A minibinder against a jacalin-type lectin domain from Musaceae

The starting design is a 74-residue minibinder that lays its first helix and first strand against the target, a jacalin-type lectin domain-containing protein from the banana family, Musaceae. All structures and binding outcomes here are computed predictions, not measurements.

Target sequence: MVWKNESQTGEVFIKIGPHGTTNGDEWDDGCLDGVREIFIWHNSTVCSLQFVYDSAGQPVLSDRHGAEDGVNFDTIELEYPSEYLTGLRGQTRRFHGFLTSLMFFSNKRSFGPFGYWEDDREADFQWKVMGDKICGFFGRAQPSYLTAVGIHLRALPKTS

Starting binder: RNSRNYERWLKFLERLLKYLKKGGSLYVINPSGGDLYAYTISRESLEELIRKLKELLKQAKLSPRAKRRRKDRR

Co-folded model of the target and the binder:
């Protein structure tokens, strides 16, 4: 699904996803200037995500989306602004559709997998960002786990 | 007691401390949507909480507590 919202500077805002289930409540961090860090709680699934964004040079913390206890905790600290996210890949549990694992990619390196990644299967979804900027995240969550994830893109139109 | 929870909270709080400004401000996204706002966390209070968690973790490792039962995990 894609929708557009144009700013005064000609920027176009695009939402991609979410991928996962329709269970849980919607959350949406909006579109900020960029992503500085990702906090990831995981075990056999990706239990929750929390982001540190940039807004006008200030780090800005999101809500924690998903569960909080009894799991592993990892971080992805990007060398912002020269390092930025270029994509992500994920797997879901067959038949149920729950998000089980994620990998993130930057222009410099890869991160993950987080959760349980089945090595004998391909990603069930992947997004590569070609020239556009990931500026935020949205999705769905229950108190016990993250159920869906999507991305906000900021793009400049080529014309004017 | 639950030393793994203390370790994870400690890791997380140390990340927050990195982003806390000298005056104790941390910018957060409004949970209702809309504008950003500054959420003030005392740096001293956060550092004290980190100290308390380190002490609890140290005591959990020194105490030979019997595991009682937790059979209802499944």
């Amino acid at each position: 699904m894609v929708w557009k919202n144009e700013s005064q500077t000609g920027e176009v805002f695009i939402k991609i996803g979410p991928h996962g289930t329709t269970n849980g409540d919607e959350w949406d961090d909006g579109c900020l200037d960029g992503v500085r860090e990702i906090f990831i709680w995981h075990n056999s699934t990706v239990c929750s995500l929390q982001f540190v964004y940039d807004s006008a040079g200030q780090p800005v913390l999101s809500d924690r989306h998903g569960a909080e206890d009894g799991v592993n905790f990892d971080t992805i600290e990007l060398e912002y602004p020269s390092e930025y996210l270029t994509g992500l890949r994920g797997q879901t549990r067959r038949f149920h559709g729950f998000l089980t694992s994620l990998m993130f990619f930057s222009n410099k390196r890869s991160f993950g997998p987080f959760g349980y990644w089945e090595d004998d299967r391909e990603a069930d979804f992947q997004w590569k960002v070609m020239g556009d900027k990931i500026c935020g995240f949205f999705g769905r969550a229950q108190p016990s786990y993250l159920t869906a994830v999507g991305i906000h893109l900021r793009a400049l139109p080529k014309t004017s | 007691r639950n030393s793994r929870n203390y370790e994870r909270w400690l890791k997380f709080l140390e990340r927050l401390l990195k982003y806390l400004k000298k005056g104790g401000s941390l910018y957060v996204i409004n949970p209702s949507g809309g504008d950003l706002y500054a959420y003030t966390i005392s740096r001293e209070s956060l550092e004290e909480l980190i100290r308390k968690l380190k002490e609890l973790l140290k005591q959990a490792k020194l105490s030979p507590r019997a595991k009682r039962r937790r059979k209802d995990r499944r």

On the binder's helix, Phe12 sits among target Phe39, Trp41, Gln50 and Phe73, and Leu16 touches target Leu61. Binder Arg15 forms salt bridges with target Glu37 and Glu77, while binder Tyr19 hydrogen-bonds to that same Glu37. Nearer the helix's start, Arg8 meets the target around Val71. On the binder's strand, Tyr27 and Ile29 both make backbone hydrogen bonds with target Leu61.

Each trial mutates the best binder so far, called the template, and is compared with it. Mutations always refer to the binder.

1. The first trial tries Tyr19 to Ser with Tyr27 to Ile, and predicted binding drops sharply. In the template, Tyr19 lies against target Glu37, Val52 and Pro59, and Tyr27 against target Gln58 and Val60. The variant cannot be placed reliably. Serine is probably too short to replace the tyrosine's contacts, but either mutation could be responsible.

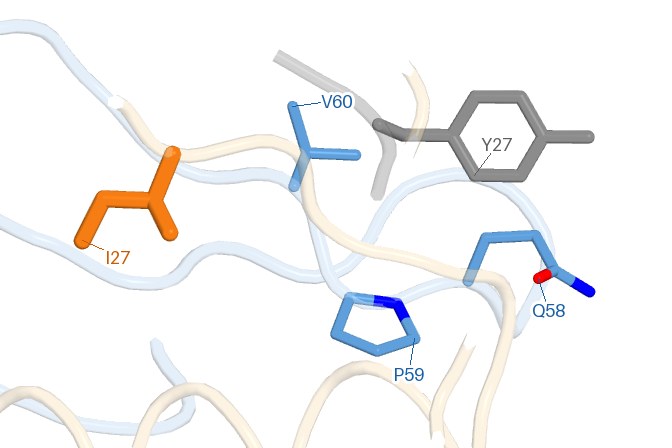
Tyr27 to Ile, overlaid on the earlier pose near target Gln58, Pro59 and Val60, with the old side chain gray, the new one orange and target residues blue. Here and below, any dashes link polar atoms that lie close in one sampled model; the discussion ignores those that don't recur across predictions.

2. With Phe12 to Trp, predicted affinity shows no real departure from the template. The larger ring keeps the contacts with target Phe39, Trp41 and Phe73, and hydrogen-bonds to target Gln50 where phenylalanine simply rested against it. Binder Leu16 also reaches target Phe39. These additions bring no evident advantage, and Phe12 stays.

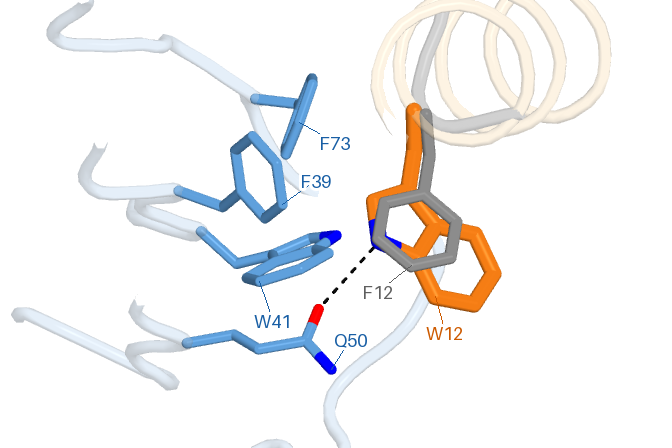
Phe12 to Trp beside target Phe39, Trp41, Gln50 and Phe73.

3. The mutations are Phe12 to Leu and Leu16 to Met, and modelled binding is greatly weakened. No dependable pose emerges. Leucine offers less surface than a phenyl ring to the target's aromatic cluster, and methionine changes the shape presented to target Leu61. Hydrophobic character alone seems insufficient for this pair.

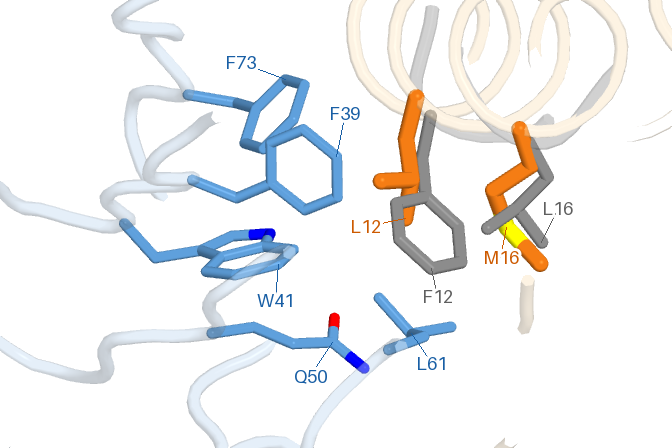
Phe12 to Leu and Leu16 to Met with target Phe39, Trp41, Gln50, Leu61 and Phe73.

4. The Ile29 to Glu variant is predicted to be detrimental. Isoleucine fits against target Asp29, Tyr53 and Ser62, whereas the variant's placement is uncertain. A plausible reading is that glutamate gives up nonpolar contact while bringing a negative charge close to the target's aspartate.

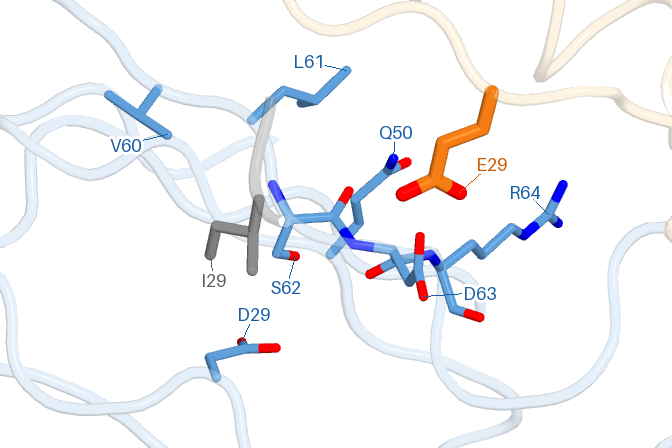
Ile29 to Glu, overlaid on the earlier pose near target Asp29, Val60, Leu61 and Ser62.

5. Against the template, Asn5 to Lys with Phe12 to Thr is computed to bind much more weakly. Asn5 only grazes target Gly70, while Phe12 is central, so the small, polar threonine is the likelier cause. With no trustworthy pose and two mutations, that remains an inference.

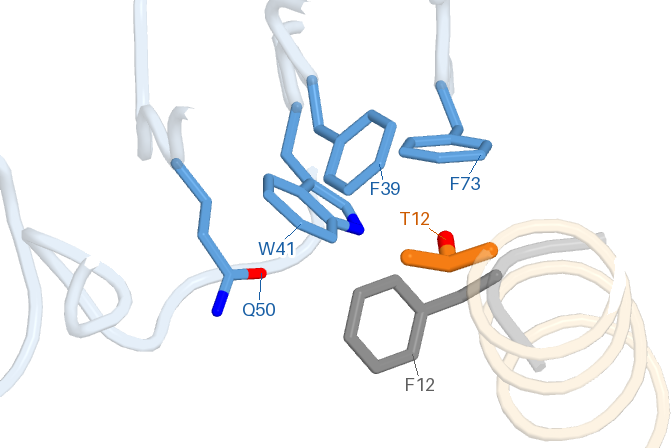
Phe12 to Thr beside target Phe39, Trp41, Gln50 and Phe73.

6. This trial tries Arg15 to His, and predicted binding holds steady. The salt bridges to target Glu37 and Glu77 go, but histidine hydrogen-bonds to Glu37 and lies against target Phe39 and Thr75. Binder Lys18 gains a salt bridge to Glu37, and Leu16 touches target Phe39, which may compensate. The template keeps arginine.

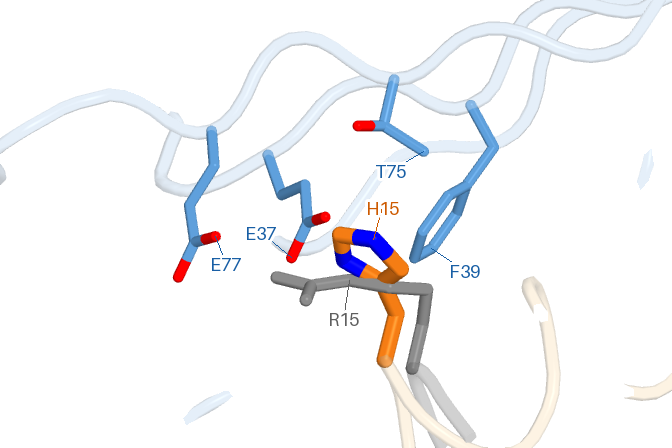
Arg15 to His among target Glu37, Phe39, Thr75 and Glu77.

7. With Arg15 to Thr, expected affinity declines from the template. The variant finds no convincing position on the target. Since histidine is tolerated, a full positive charge seems dispensable here. Threonine more likely lacks the reach to engage target Glu37 while covering target Phe39.

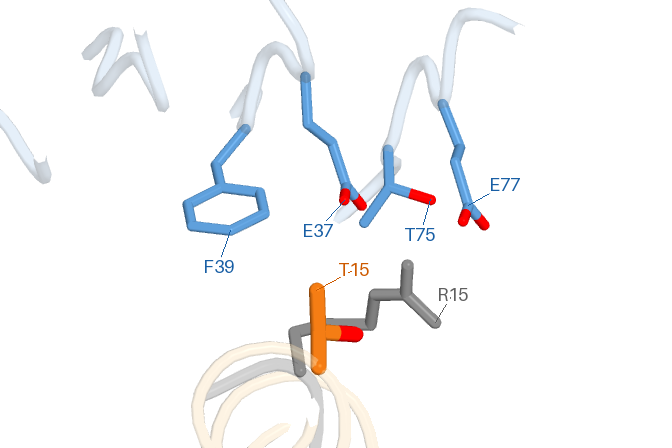
Arg15 to Thr among target Glu37, Phe39, Thr75 and Glu77.

8. The mutation is Trp9 to Lys, and modelled binding is essentially unchanged. Tryptophan brushes target Asp69, and lysine brushes target Glu68 just as lightly; elsewhere, binder Tyr27 loses touch with target Gln58. Placing a positive charge near an acidic loop apparently achieves little without close contact. Trp9 remains.

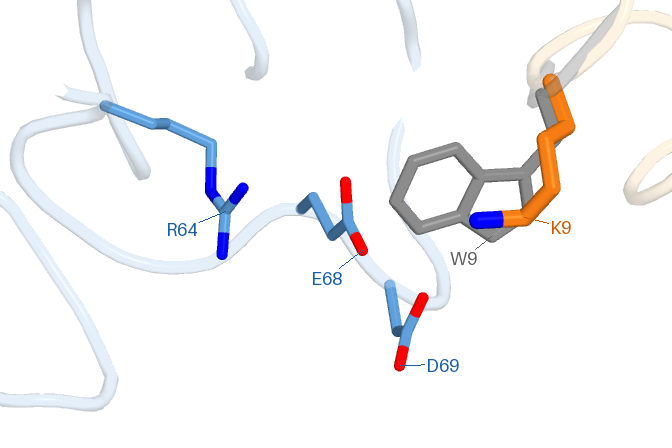
Trp9 to Lys near target Arg64, Glu68 and Asp69.

9. The Leu26 to Met variant is predicted to be beneficial. Leucine hardly reaches target Leu61, but the longer, flexible methionine settles against both Leu61 and Pro59, probably filling this nonpolar patch better. Binder Leu16, Tyr19 and Val28 gain contacts with target Phe39, Arg36 and Leu61 respectively, while binder Arg8, Tyr27 and Leu36 give some up. This becomes the template.

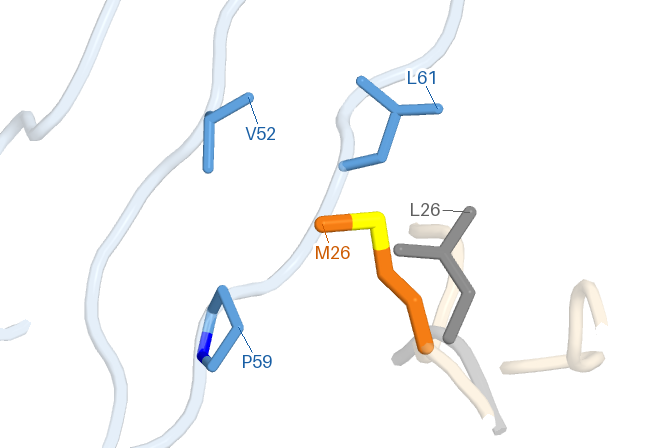
Leu26 to Met beside target Val52, Pro59 and Leu61.

10. Against the template, Asn5 to Phe with Ile29 to Met is computed to bind more strongly. Position 5, previously without a lasting contact, now rests a ring on target Asp69. Met29 keeps isoleucine's backbone bond and its contacts with target Leu32, Tyr53, Val60 and Ser62, and also reaches target Asp29. Either added surface could explain the gain, and both mutations are carried forward.

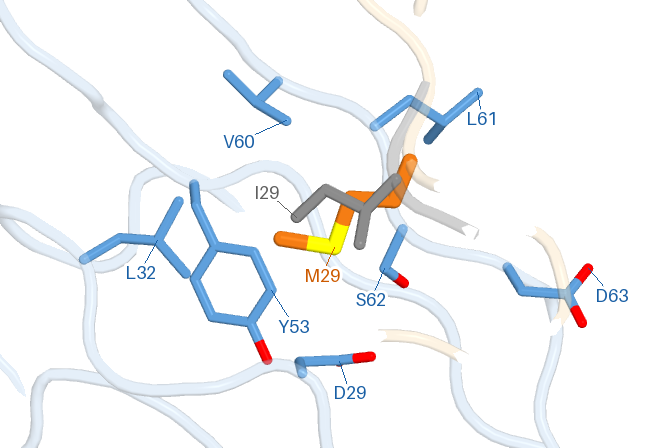
Ile29 to Met with target Asp29, Leu32, Tyr53, Val60 and Ser62.

11. This trial tries Leu16 to Trp, and predicted binding drops steeply. In the template, leucine nestles against target Phe39 and Leu61. The variant has no reliable pose, perhaps because the bulky indole cannot fit there without pushing the helix away.

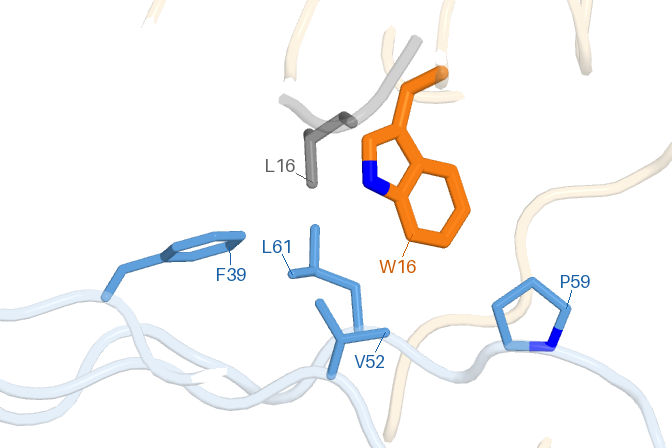
Leu16 to Trp beside target Phe39, Val52, Pro59 and Leu61.

12. With Arg1 to Leu and Met26 to Gly, expected affinity falls far below the template's. Arg1 has no consistent target contact at this stage, whereas Met26 covers target Pro59 and Leu61. Glycine removes that side chain and may loosen the strand, making it the stronger suspect. The pose is too uncertain to check this, and neither mutation is tested alone.

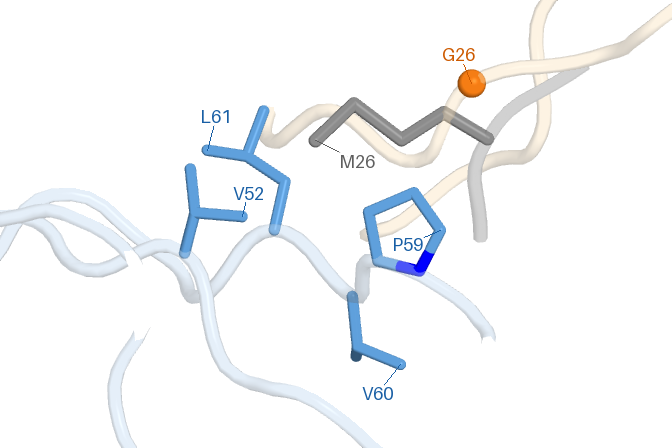
Met26 to Gly, overlaid on the earlier pose near target Val52, Pro59, Val60 and Leu61.

13. The mutations are Tyr6 to His and Tyr27 to Lys, and modelled binding improves. Position 6 makes no regular contact before or after. Lys27 keeps the backbone hydrogen bond with target Leu61 but loses tyrosine's contact with target Val60. These contacts do not explain the gain, though they suggest that the ring at 27 is dispensable. Both mutations enter the template.

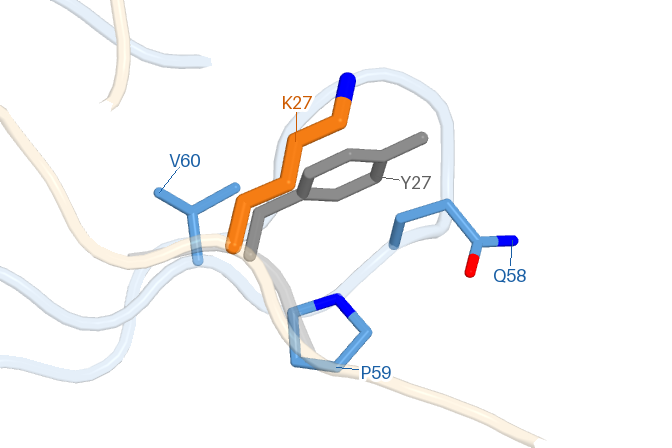
Tyr27 to Lys beside target Gln58, Pro59 and Val60.

14. The variant combining Phe12 to Trp and Tyr19 to Ile is predicted to be strongly detrimental. Trp12 again hydrogen-bonds to target Gln50. Ile19 still touches target Glu37, Val52 and Pro59, but loses the contact with target Arg36 and, having no hydroxyl, the hydrogen bond to Glu37. Those losses may matter, and a new backbone bond from binder Lys27 to target Pro59 does not rescue the pair.

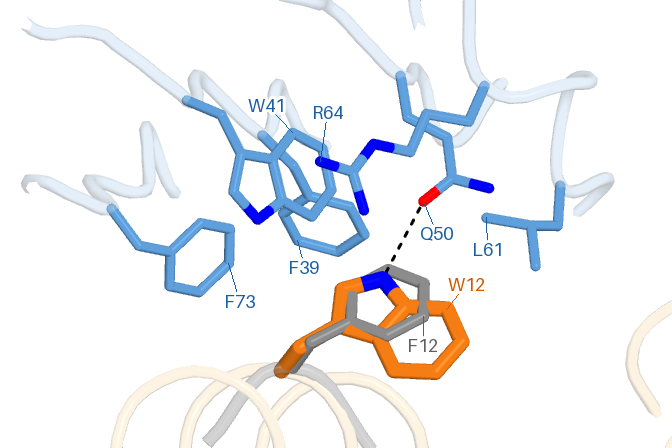
Phe12 to Trp with target Phe39, Trp41, Gln50 and Phe73.

15. Against the template, Phe12 to Trp with Gly23 to Asn is computed to bind more weakly. Trp12 sits as before, and Asn23 gives a binder loop a new contact with target Pro59. Binder Lys18, Ser25 and Met26 also gain contacts, while Val28 leaves target Leu61. A longer set of contacts is no guarantee of a better fit.

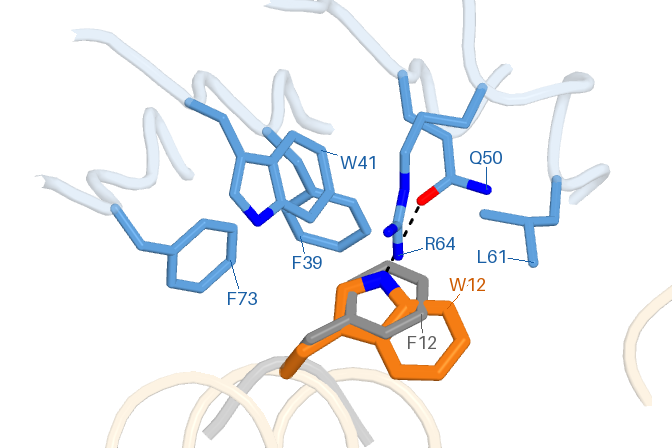
Phe12 to Trp among target Phe39, Trp41, Gln50 and Phe73.

16. This trial tries Arg8 to Leu with Val28 to Gln, and predicted binding drops. In the current template, Arg8 forms a salt bridge with target Asp69 and hydrogen-bonds to the backbone of target Gly70 and Val71. Leucine can only lie against target Val71, Asn72 and Phe73. Gln28 keeps valine's contact with target Leu61 and adds hydrogen bonds to the backbone there and at Ser62. The lost arginine network may outweigh these, or glutamine may carry its own cost.

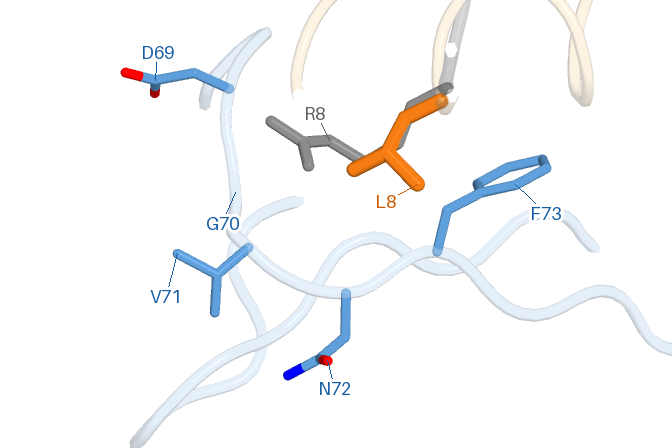
Arg8 to Leu along target Asp69, Gly70, Val71, Asn72 and Phe73.

17. With Arg15 to Asp and Leu16 to Val, expected affinity declines greatly, and the docking position becomes uncertain. Aspartate puts a short, negative side chain where arginine paired with target Glu37 and Glu77, so repulsion is likely. The smaller valine may also fall short of target Phe39 and Leu61.

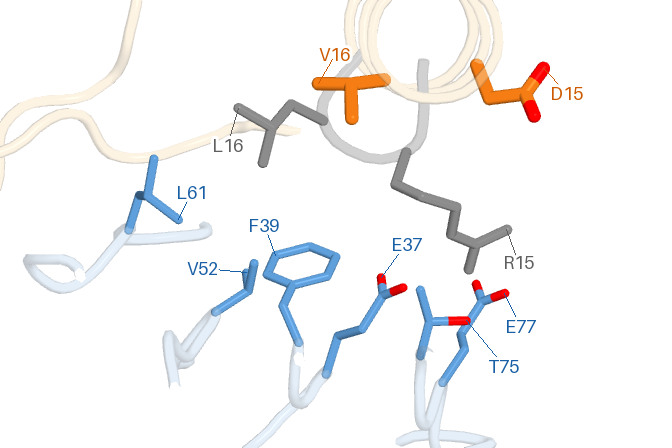
Arg15 to Asp and Leu16 to Val, overlaid on the earlier pose near target Glu37, Phe39, Leu61 and Glu77.

18. The mutations are Arg1 to Asn and Val28 to Thr, and modelled binding is weakened. Arg1 by now forms a salt bridge with target Glu68, which asparagine does not replace. Thr28 still touches target Leu61 but brings a hydroxyl to a nonpolar contact. Binder Tyr19 also stops resting on target Arg36 and Glu37. Either mutation could account for the decline.

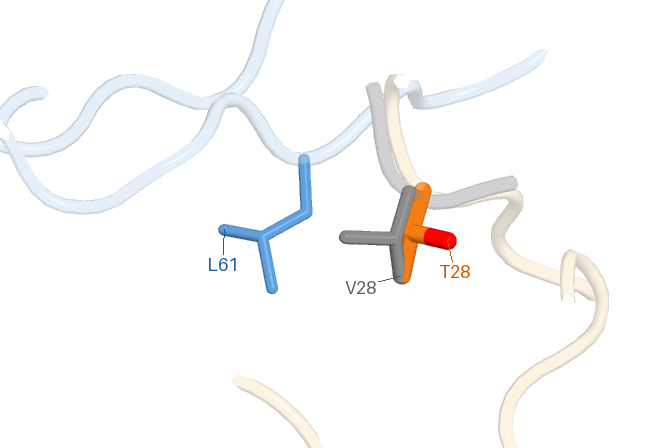
Val28 to Thr beside target Leu61.

19. The Phe12 to Trp variant, with no accompanying mutation, is predicted to be detrimental. Its contacts match those of trial 2, including the bond to target Gln50, and binder Lys18 gains a salt bridge to target Glu77. They do not explain why a once neutral mutation now costs something; the template's other changes may matter. Tryptophan alone could thus account for trial 15, while the larger fall in trial 14 points to an added cost from Ile19.

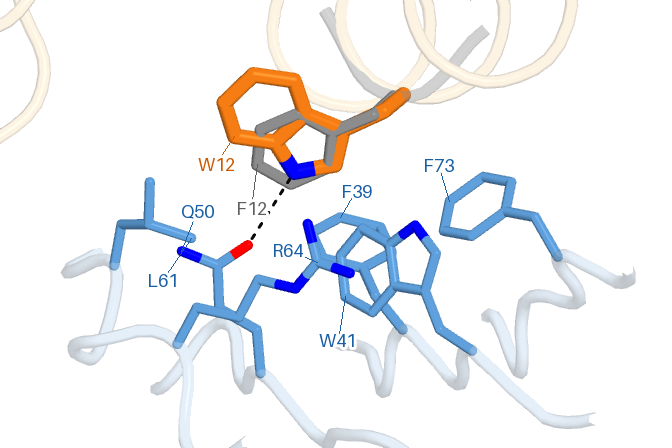
Phe12 to Trp next to target Phe39, Trp41, Gln50 and Phe73.

The best design overall is the template from trial 13, carrying Asn5 to Phe, Tyr6 to His, Leu26 to Met, Tyr27 to Lys and Ile29 to Met. It is predicted to bind far better than the start, with a confidently modelled interface.

Final binder: RNSRFHERWLKFLERLLKYLKKGGSMKVMNPSGGDLYAYTISRESLEELIRKLKELLKQAKLSPRAKRRRKDRR

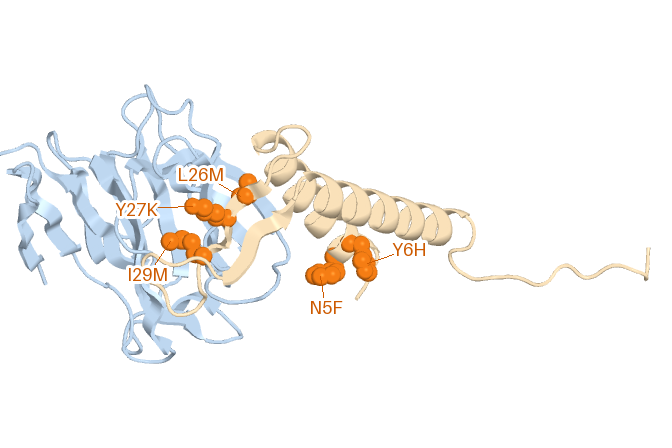
The whole final complex, with the target pale blue, the binder pale orange and side chains that differ from the start as orange spheres.

For this target, the predictions favor a helix with Phe12 in the cluster of target Phe39, Trp41 and Phe73, and a medium-sized Leu16 against target Phe39 and Leu61. Binder position 15 needs a polar side chain that reaches target Glu37, with arginine and histidine both serving, and Tyr19 offers that glutamate a further hydrogen bond. Arg1 and Arg8 complement target Glu68 and Asp69, and Phe5 adds surface there, though none of these three is tested alone.

On the binder's strand, the predictions favor backbone pairing with target Leu61 through positions 27 and 29, together with nonpolar side chains at 26, 28 and 29. Met26 against target Pro59 and Leu61 is the one gain traced to a single mutation.

They argue against tryptophan at 12 or 16, threonine at 15 and glutamate at 29. On less direct evidence from paired mutations, also avoid shrinking positions 12 or 26, replacing Tyr19, making position 28 polar, or putting an acid at 15.